Mutational analysis of a minibinder against RuvC

An exposed β-strand beside a helix poses two chemical problems for a binder. The strand offers backbone groups that pair only in a particular geometry, while the helix presents charged, polar and hydrophobic side chains close together. Here such a site lies on the crossover junction endodeoxyribonuclease RuvC from Chlamydiia, and its partner is a 66-residue minibinder. All structures and binding effects are predicted by computation, and none comes from experiment.

The target sequence is MTKTLKIIGIDPGTNITGYGIASFDGFNFSAIDYGCIRPPSSLKLSDRYLIIYDSIAHLLEQHTVNALVVETQFASKANPQSGIKLGMARGAIIIAAKKRQIPVYEYSPTQVKLAAVGYGHASKHQVQAMIQSQFQLNQLPPPDAADALALTLCYMYSHKNKQAFSEL

The starting binder is MKELKPPEIIPDQIDSFGYRYFTKITPYRSDDGKQLYLYIIEYFLMKDSDGNEVVYEIESFRRVDR

In silico complex, binder last:
């Protein structure tokens, strides 16, 4: 008796937000849908956060998912304002999930790269290439969508290995 | 990956929040012919906080189960 899990990973960004939706049946991983949300950069930040929220909500209405996964956010010494803006985008995504009773999990950047590539310091291109290979994608995914799909692997490996989840 | 046919446009849809959008779908098949994929752009219409009409996009690469 095998339950198929469907997981959405989100890579937040005010310019480009990546998403990846994948399924796991206990044996195989499959990418169902992935891509990017691109709020116009000329808009006020508040309008861009609304677009991110509405886009995630739209995706969650189109797909019944068991969990939403995001990357752990750390303070940025080099770009504190970018970190704050990213945190607000991340907040909008989390709220969209919670309004729909969807649990939210987080994984560190190191965990994401380990899951995708096998070591913690992979380049963006290495992540793209390995995600293409792991999900047998017909073409190289956009970087933000690849990062989002890598998040789904973190969750699915935790589930496969019966490890504790990093629920928010 | 080869395009199977011209892009299809689905006009004037309304999402569950009342936003108008339209969808451009380009179906294509993997090089070995075994997988059908859709390249999808959904164009959403909204008003920004200044009242201007704006369009934003969700880009999707979707595998078709078959």
């Amino acid at each position: 008796m095998t339950k198929t899990l469907k997981i959405i990973g989100i890579d937040p960004g005010t310019n480009i937000t990546g998403y990846g939706i994948a399924s796991f049946d206990g044996f195989n991983f499959s990418a169902i849908d992935y891509g990017c949300i691109r709020p116009p950069s000329s808009l006020k930040l508040s309008d861009r956060y609304l677009i991110i929220y509405d886009s995630i909500a739209h995706l969650l209405e189109q797909h019944t998912v068991n969990a939403l996964v995001v990357e752990t956010q750390f303070a940025s010494k080099a770009n504190p304002q970018s970190g704050i803006k990213l945190g607000m985008a991340r907040g909008a995504i989390i709220i969209a999930a919670k309004k729909r009773q969807i649990p939210v999990y987080e994984y560190s950047p190191t965990q994401v790269k380990l899951a995708a590539v096998g070591y913690g310091h992979a380049s963006k291109h290495q992540v793209q290439a390995m995600i293409q290979s792991q999900f047998q994608l017909n073409q190289l995914p956009p970087p933000d969508a690849a990062d989002a799909l890598a998040l789904t692997l973190c969750y699915m490996y935790s589930h496969k290995n019966k490890q504790a989840f990093s629920e928010l | 990956m080869k395009e199977l046919k011209p892009p299809e446009i689905i006009p004037d849809q309304i999402d569950s929040f009342g936003y108008r959008y339209f969808t451009k779908i380009t179906p294509y098949r993997s090089d070995d012919g075994k997988q059908l994929y859709l390249y999808i752009i959904e164009y959403f219409l909204m008003k920004d906080s200044d009242g201007n009409e704006v369009v934003y996009e969700i880009e999707s690469f979707r595998r078709v189960d078959r």

In the starting model, the binder's fifth strand pairs with the target backbone at Ile32, Tyr34, Cys36 and Arg38. Side chains from its third, fourth and fifth strands cover the target helix bearing Ile51, Asp54 and His58. Each design is made from, and compared with, the running best, initially this starting binder.

The first design, Y56Q+R62M, underperforms badly in silico. Both positions lie on the fifth strand, where Tyr56 rests against target Ile51 and Arg62 forms a salt bridge with target Asp33. The mutations remove a ring and a charge, but the variant cannot be placed reliably, so its contacts offer no explanation.

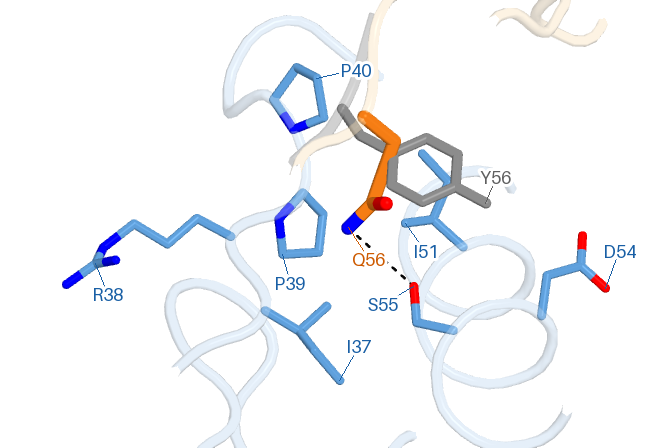
Y56Q near target Pro40 and Ile51, with the old side chain gray, the new one orange and target residues blue. Dashes in these pictures mark polar contacts in a single prediction; the text counts only contacts that most of the models share.

With Y37N+E59F, the modelled interaction gets weaker. On the fourth strand, Asn37 only grazes target Asn138, against which tyrosine packs. On the fifth, Phe59 keeps the backbone bond to target Cys36 but trades a salt bridge with target Arg38 for packing, plausibly a poor exchange beside a positive charge. Binder Glu42 also loses its hydrogen bond to target Gln62.

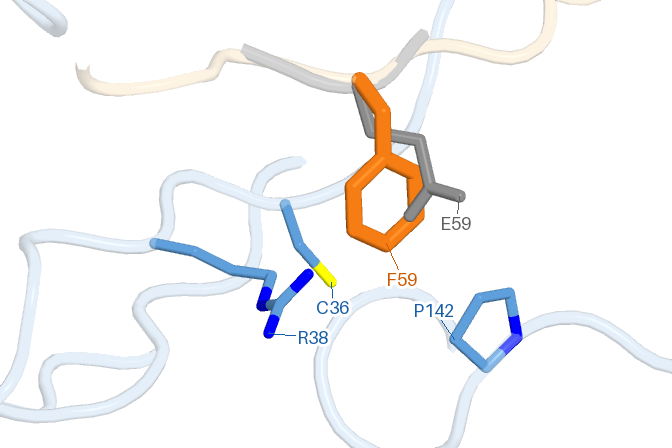
E59F beside target Cys36, Arg38 and Pro142.

E42F+F44A is expected to hurt severely. Both original fourth-strand residues lie against target His58, and Glu42 hydrogen-bonds to it and to target Gln62. Neither replacement holds a steady contact, suggesting that a ring at 42 cannot stand in for one at 44. Binder Tyr19 also loses its hydrogen bond to target Asp54, although Ser60 gains one to target Asp33.

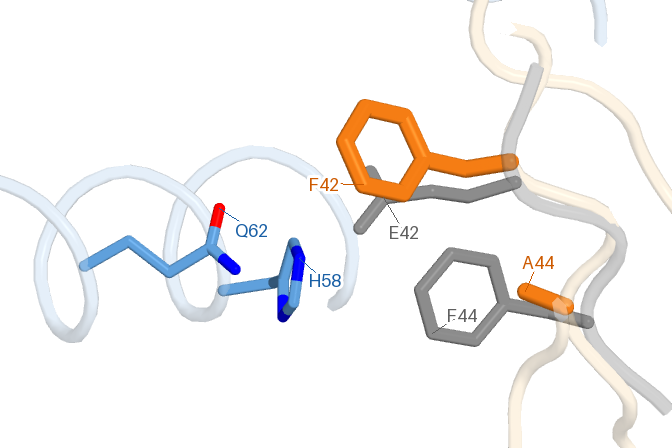
E42F+F44A opposite target His58 and Gln62.

E42N+M46E makes the modelled interaction much weaker, and no dependable pose emerges. Asparagine shortens the side chain that reaches target His58, while glutamate replaces a fourth-strand methionine lying on target Ile51. A carboxylate probably suits that hydrophobic spot poorly, although the two effects cannot be separated.

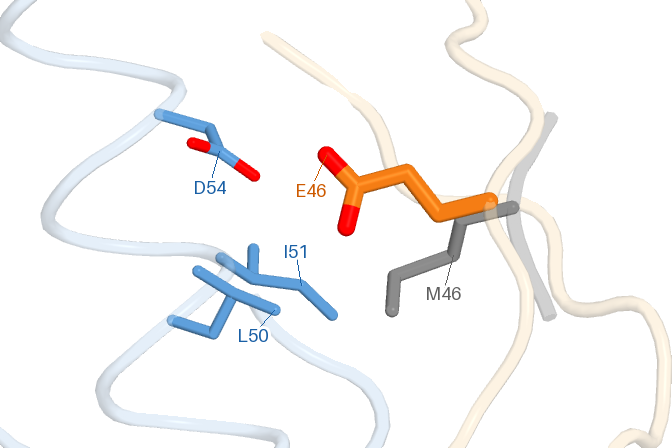
M46E near target Leu50, Ile51 and Asp54.

E42K+R62M performs about the same in silico, so the starting binder remains the running best. Lys42 still hydrogen-bonds to target His58, though not Gln62, and Met62 touches target Asp33 without a salt bridge. Elsewhere, the backbone pairing with target Ile32 is lost, while contacts with target Tyr19 and Glu61 appear. Neither original charge seems essential, which casts suspicion on Y56Q in the first design.

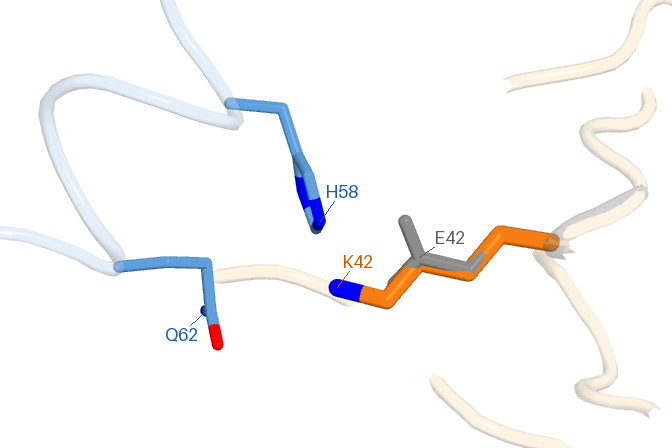
E42K beside target His58 and Gln62.

F17S+Y37I outperforms the starting binder in silico and becomes the running best. Loop residue Phe17 lies on target Ala57, whereas serine just brushes target Asp54. Ile37 makes less contact with target Asn138 than tyrosine does. A small polar residue may suit the neighbourhood of Asp54, but these contacts do not explain the gain.

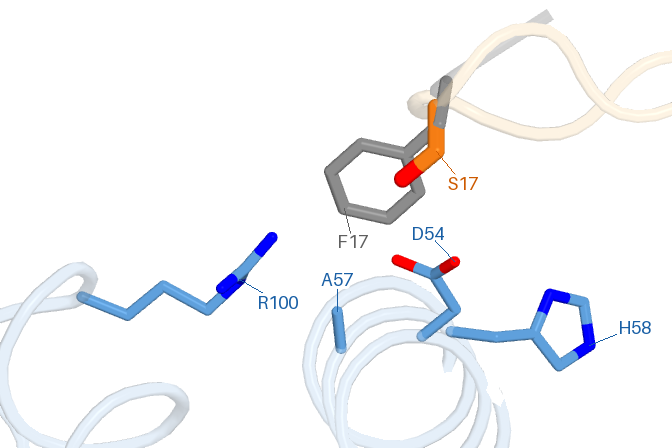
F17S near target Asp54, Ala57 and His58.

For S16V+F61M, the modelled interaction gets far weaker. Loop residue 16 loses its contact with target Glu61. On the fifth strand, Met61 retains the backbone bond and packing with target Tyr34 but, unlike phenylalanine, misses target Pro142. Binder Tyr19 and Tyr21 also disengage from target Asp54 and His58, suggesting a wider shift along the helix.

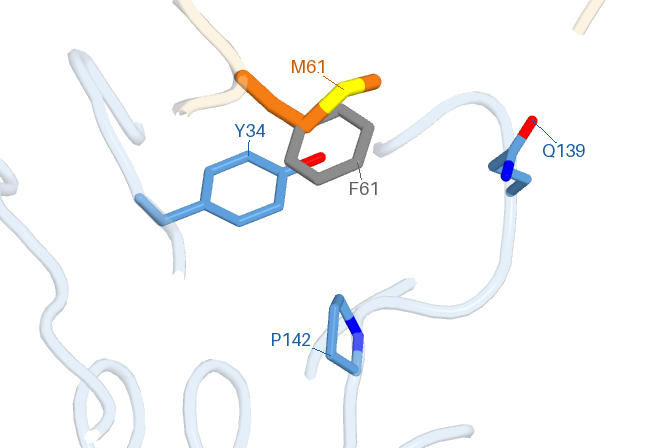
F61M among target Tyr34, Gln139 and Pro142.

F61M+R63K is expected to make little difference and is not kept. Met61 again gives up target Pro142, and Lys63 preserves arginine's backbone pairing with target Ile32. Since main-chain hydrogen bonds can survive a change of side chain, the intact pairing may account for this tolerance.

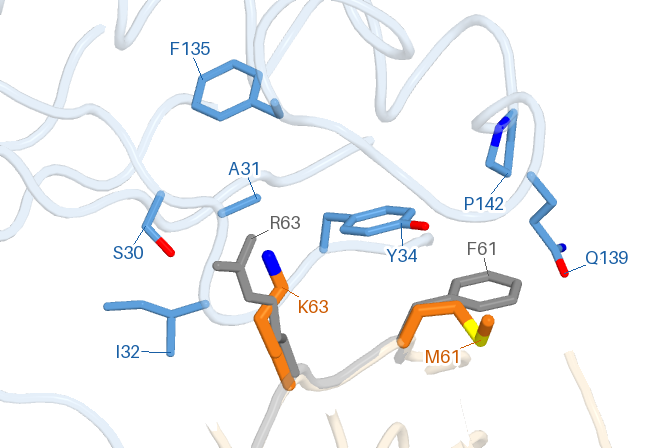
F61M+R63K with target Ile32, Tyr34, Phe135 and Pro142.

With K5A+S16V, the modelled interaction gets stronger, and both mutations join F17S+Y37I in the running best. Loop position 5 has no lasting target contact before or after. Val16 keeps serine's contact with target Glu61 and adds target Ala57, while binder Ser17 settles against target Asp54. Valine's added nonpolar surface is a plausible cause, but it makes no such contacts in S16V+F61M, so any benefit appears to depend on context, and K5A may contribute.

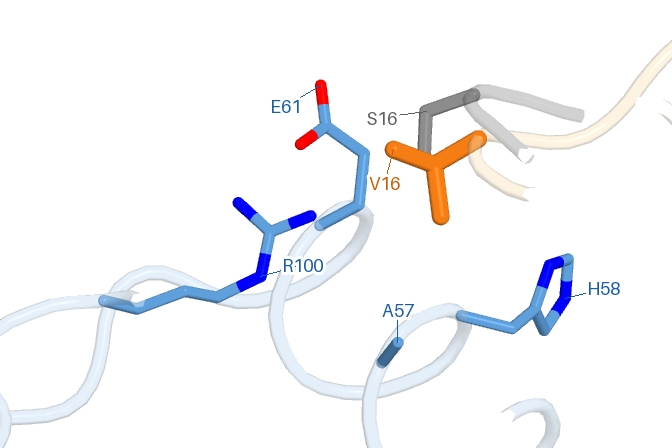
S16V beside target Ala57, His58 and Glu61.

E59R+F61W underperforms the new running best by a wide margin in silico, yielding no trustworthy pose. Arginine replaces the glutamate that pairs with target Arg38, and tryptophan enlarges the ring lying against target Tyr34 and Pro142. Charge repulsion and crowding along the paired strand are both reasonable suspects.

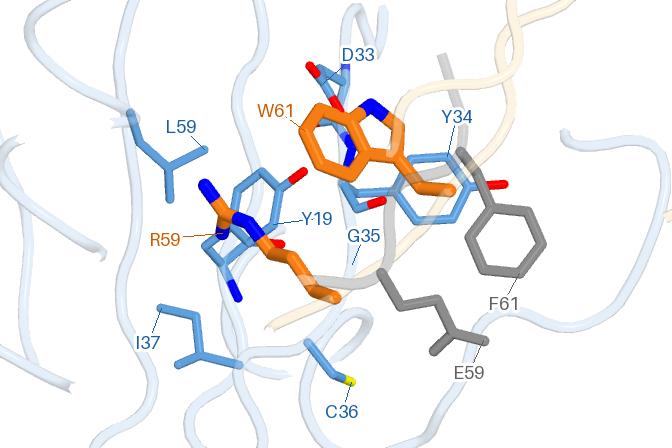
E59R+F61W laid onto the earlier design's pose, near target Tyr34, Gly35 and Cys36.

S30N+F44M is expected to hurt greatly. Loop residue 30 loses its contact with target Asn138, while Met44, like phenylalanine, still touches target His58. Binder Val16 leaves target Ala57 and Glu61, and Ser17 loses a hydrogen bond to target Asp54. A flexible chain at 44 may support the helix contacts less well than a flat ring.

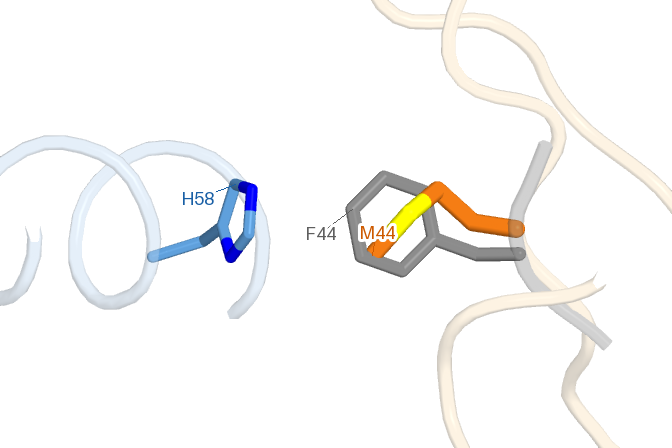
F44M beside target His58.

M1Q+F44Q leaves the modelled interaction far weaker. At the binder's N-terminus, packing against target Gln139 becomes a hydrogen bond. Gln44 scarcely reaches target His58, and binder Ile58 also loses that histidine, although binder Asp15 moves against it. Poorer nonpolar cover for His58 is a likely contributor.

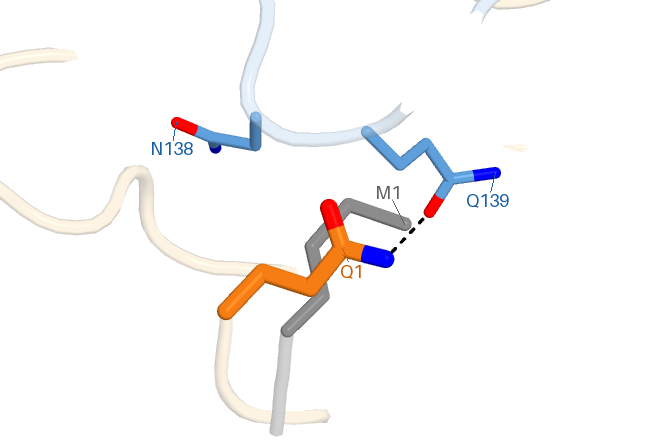
M1Q near target Asn138 and Gln139.

In silico, F44T+Y56R underperforms heavily. It removes the ring on target His58 together with the ring that, in the running best, spans target Pro40 and Ile51. Neither threonine nor arginine offers the same aromatic surface, but the pose is too uncertain to show what they do instead.

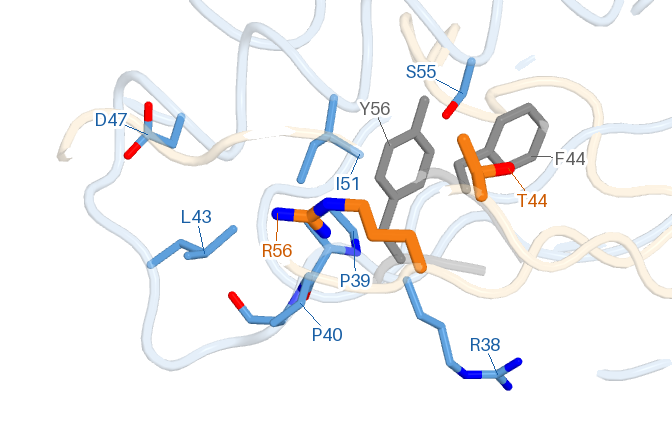
F44T+Y56R laid onto the earlier design's pose, with target Pro40, Asp47 and Ile51.

The modelled interaction also weakens sharply with F44L+S60N, again without a reliable pose. Leucine keeps hydrophobic character opposite target His58 but lacks the ring. Ser60, within the paired strand, hydrogen-bonds to target Tyr19, and the larger asparagine may not fit there. Either mutation could be responsible.

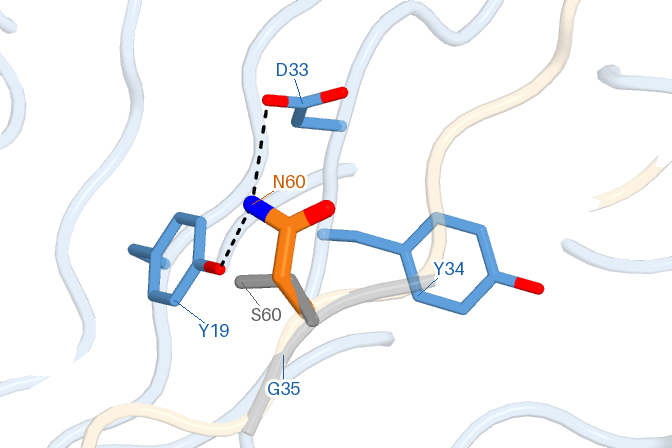
S60N near target Tyr19, Asp33 and Tyr34.

I37V+E57P is expected to hurt substantially. The shorter Val37 nearly loses target Asn138, which binder Met1 now touches. Glu57 pairs through its backbone with target Arg38, whereas Pro57 only skims that strand. Proline has no amide hydrogen and restricts the backbone, making disrupted strand pairing the likelier cause.

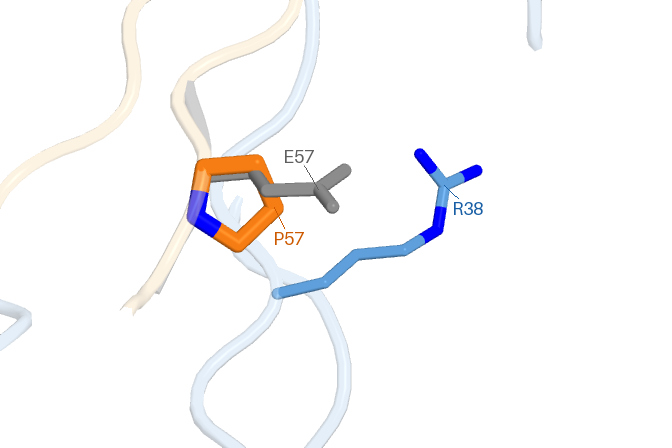
E57P opposite target Arg38.

V55I+F61M leaves the modelled interaction essentially unchanged and is not adopted. Fifth-strand position 55 hardly meets target Pro40 with either side chain. Met61 once more holds target Tyr34 and releases Pro142. Binder Met1 gains contact with target Asn138, while binder Ile58 loses target His58.

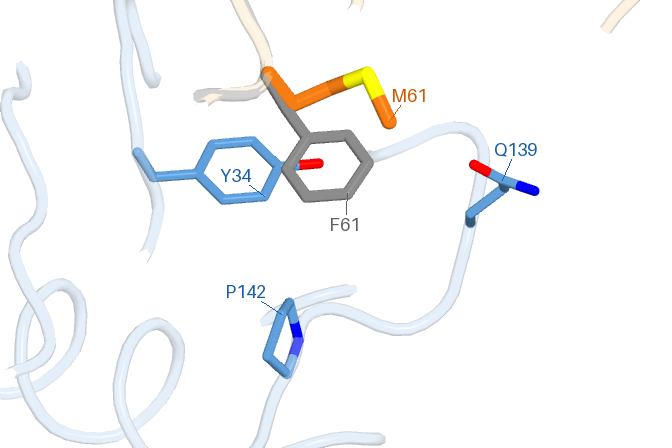
F61M beside target Tyr34, Gln139 and Pro142.

The best design overall therefore carries K5A+S16V+F17S+Y37I. It far outperforms the starting binder in silico, and its interface is predicted with confidence.

Its sequence is MKELAPPEIIPDQIDVSGYRYFTKITPYRSDDGKQLILYIIEYFLMKDSDGNEVVYEIESFRRVDR

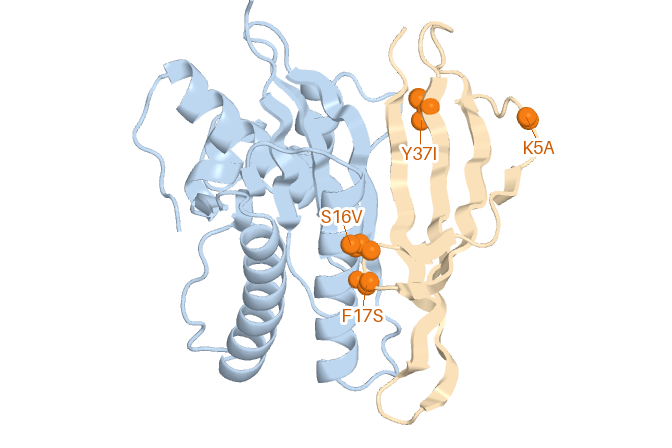
The final complex, with the target pale blue, the binder pale orange and the side chains of K5A+S16V+F17S+Y37I as orange spheres.

The predictions favor a binder that pairs with the target strand through the backbone of positions 57, 59, 61 and 63. Along this strand they favor glutamate at 59 facing target Arg38 and a small hydrogen-bonding residue at 60, whereas methionine at 61 or 62 and lysine at 63 can be tolerated. Against the helix, they favor aromatic rings at 44 and 56, a nonpolar chain at 46 on target Ile51, and a long polar chain at 42 that reaches target His58. Every design that replaces binder Phe44 fares far worse, although each carries a second mutation. At the rim, the preferred binder has Val16, Ser17 and Ile37, together with Ala5 away from the interface, none tested alone. The changes to avoid, as far as paired mutations can show, are proline in the paired strand, a positive charge facing target Arg38, an acid beside target Ile51, and loss of the rings that cover target His58 and Ile51.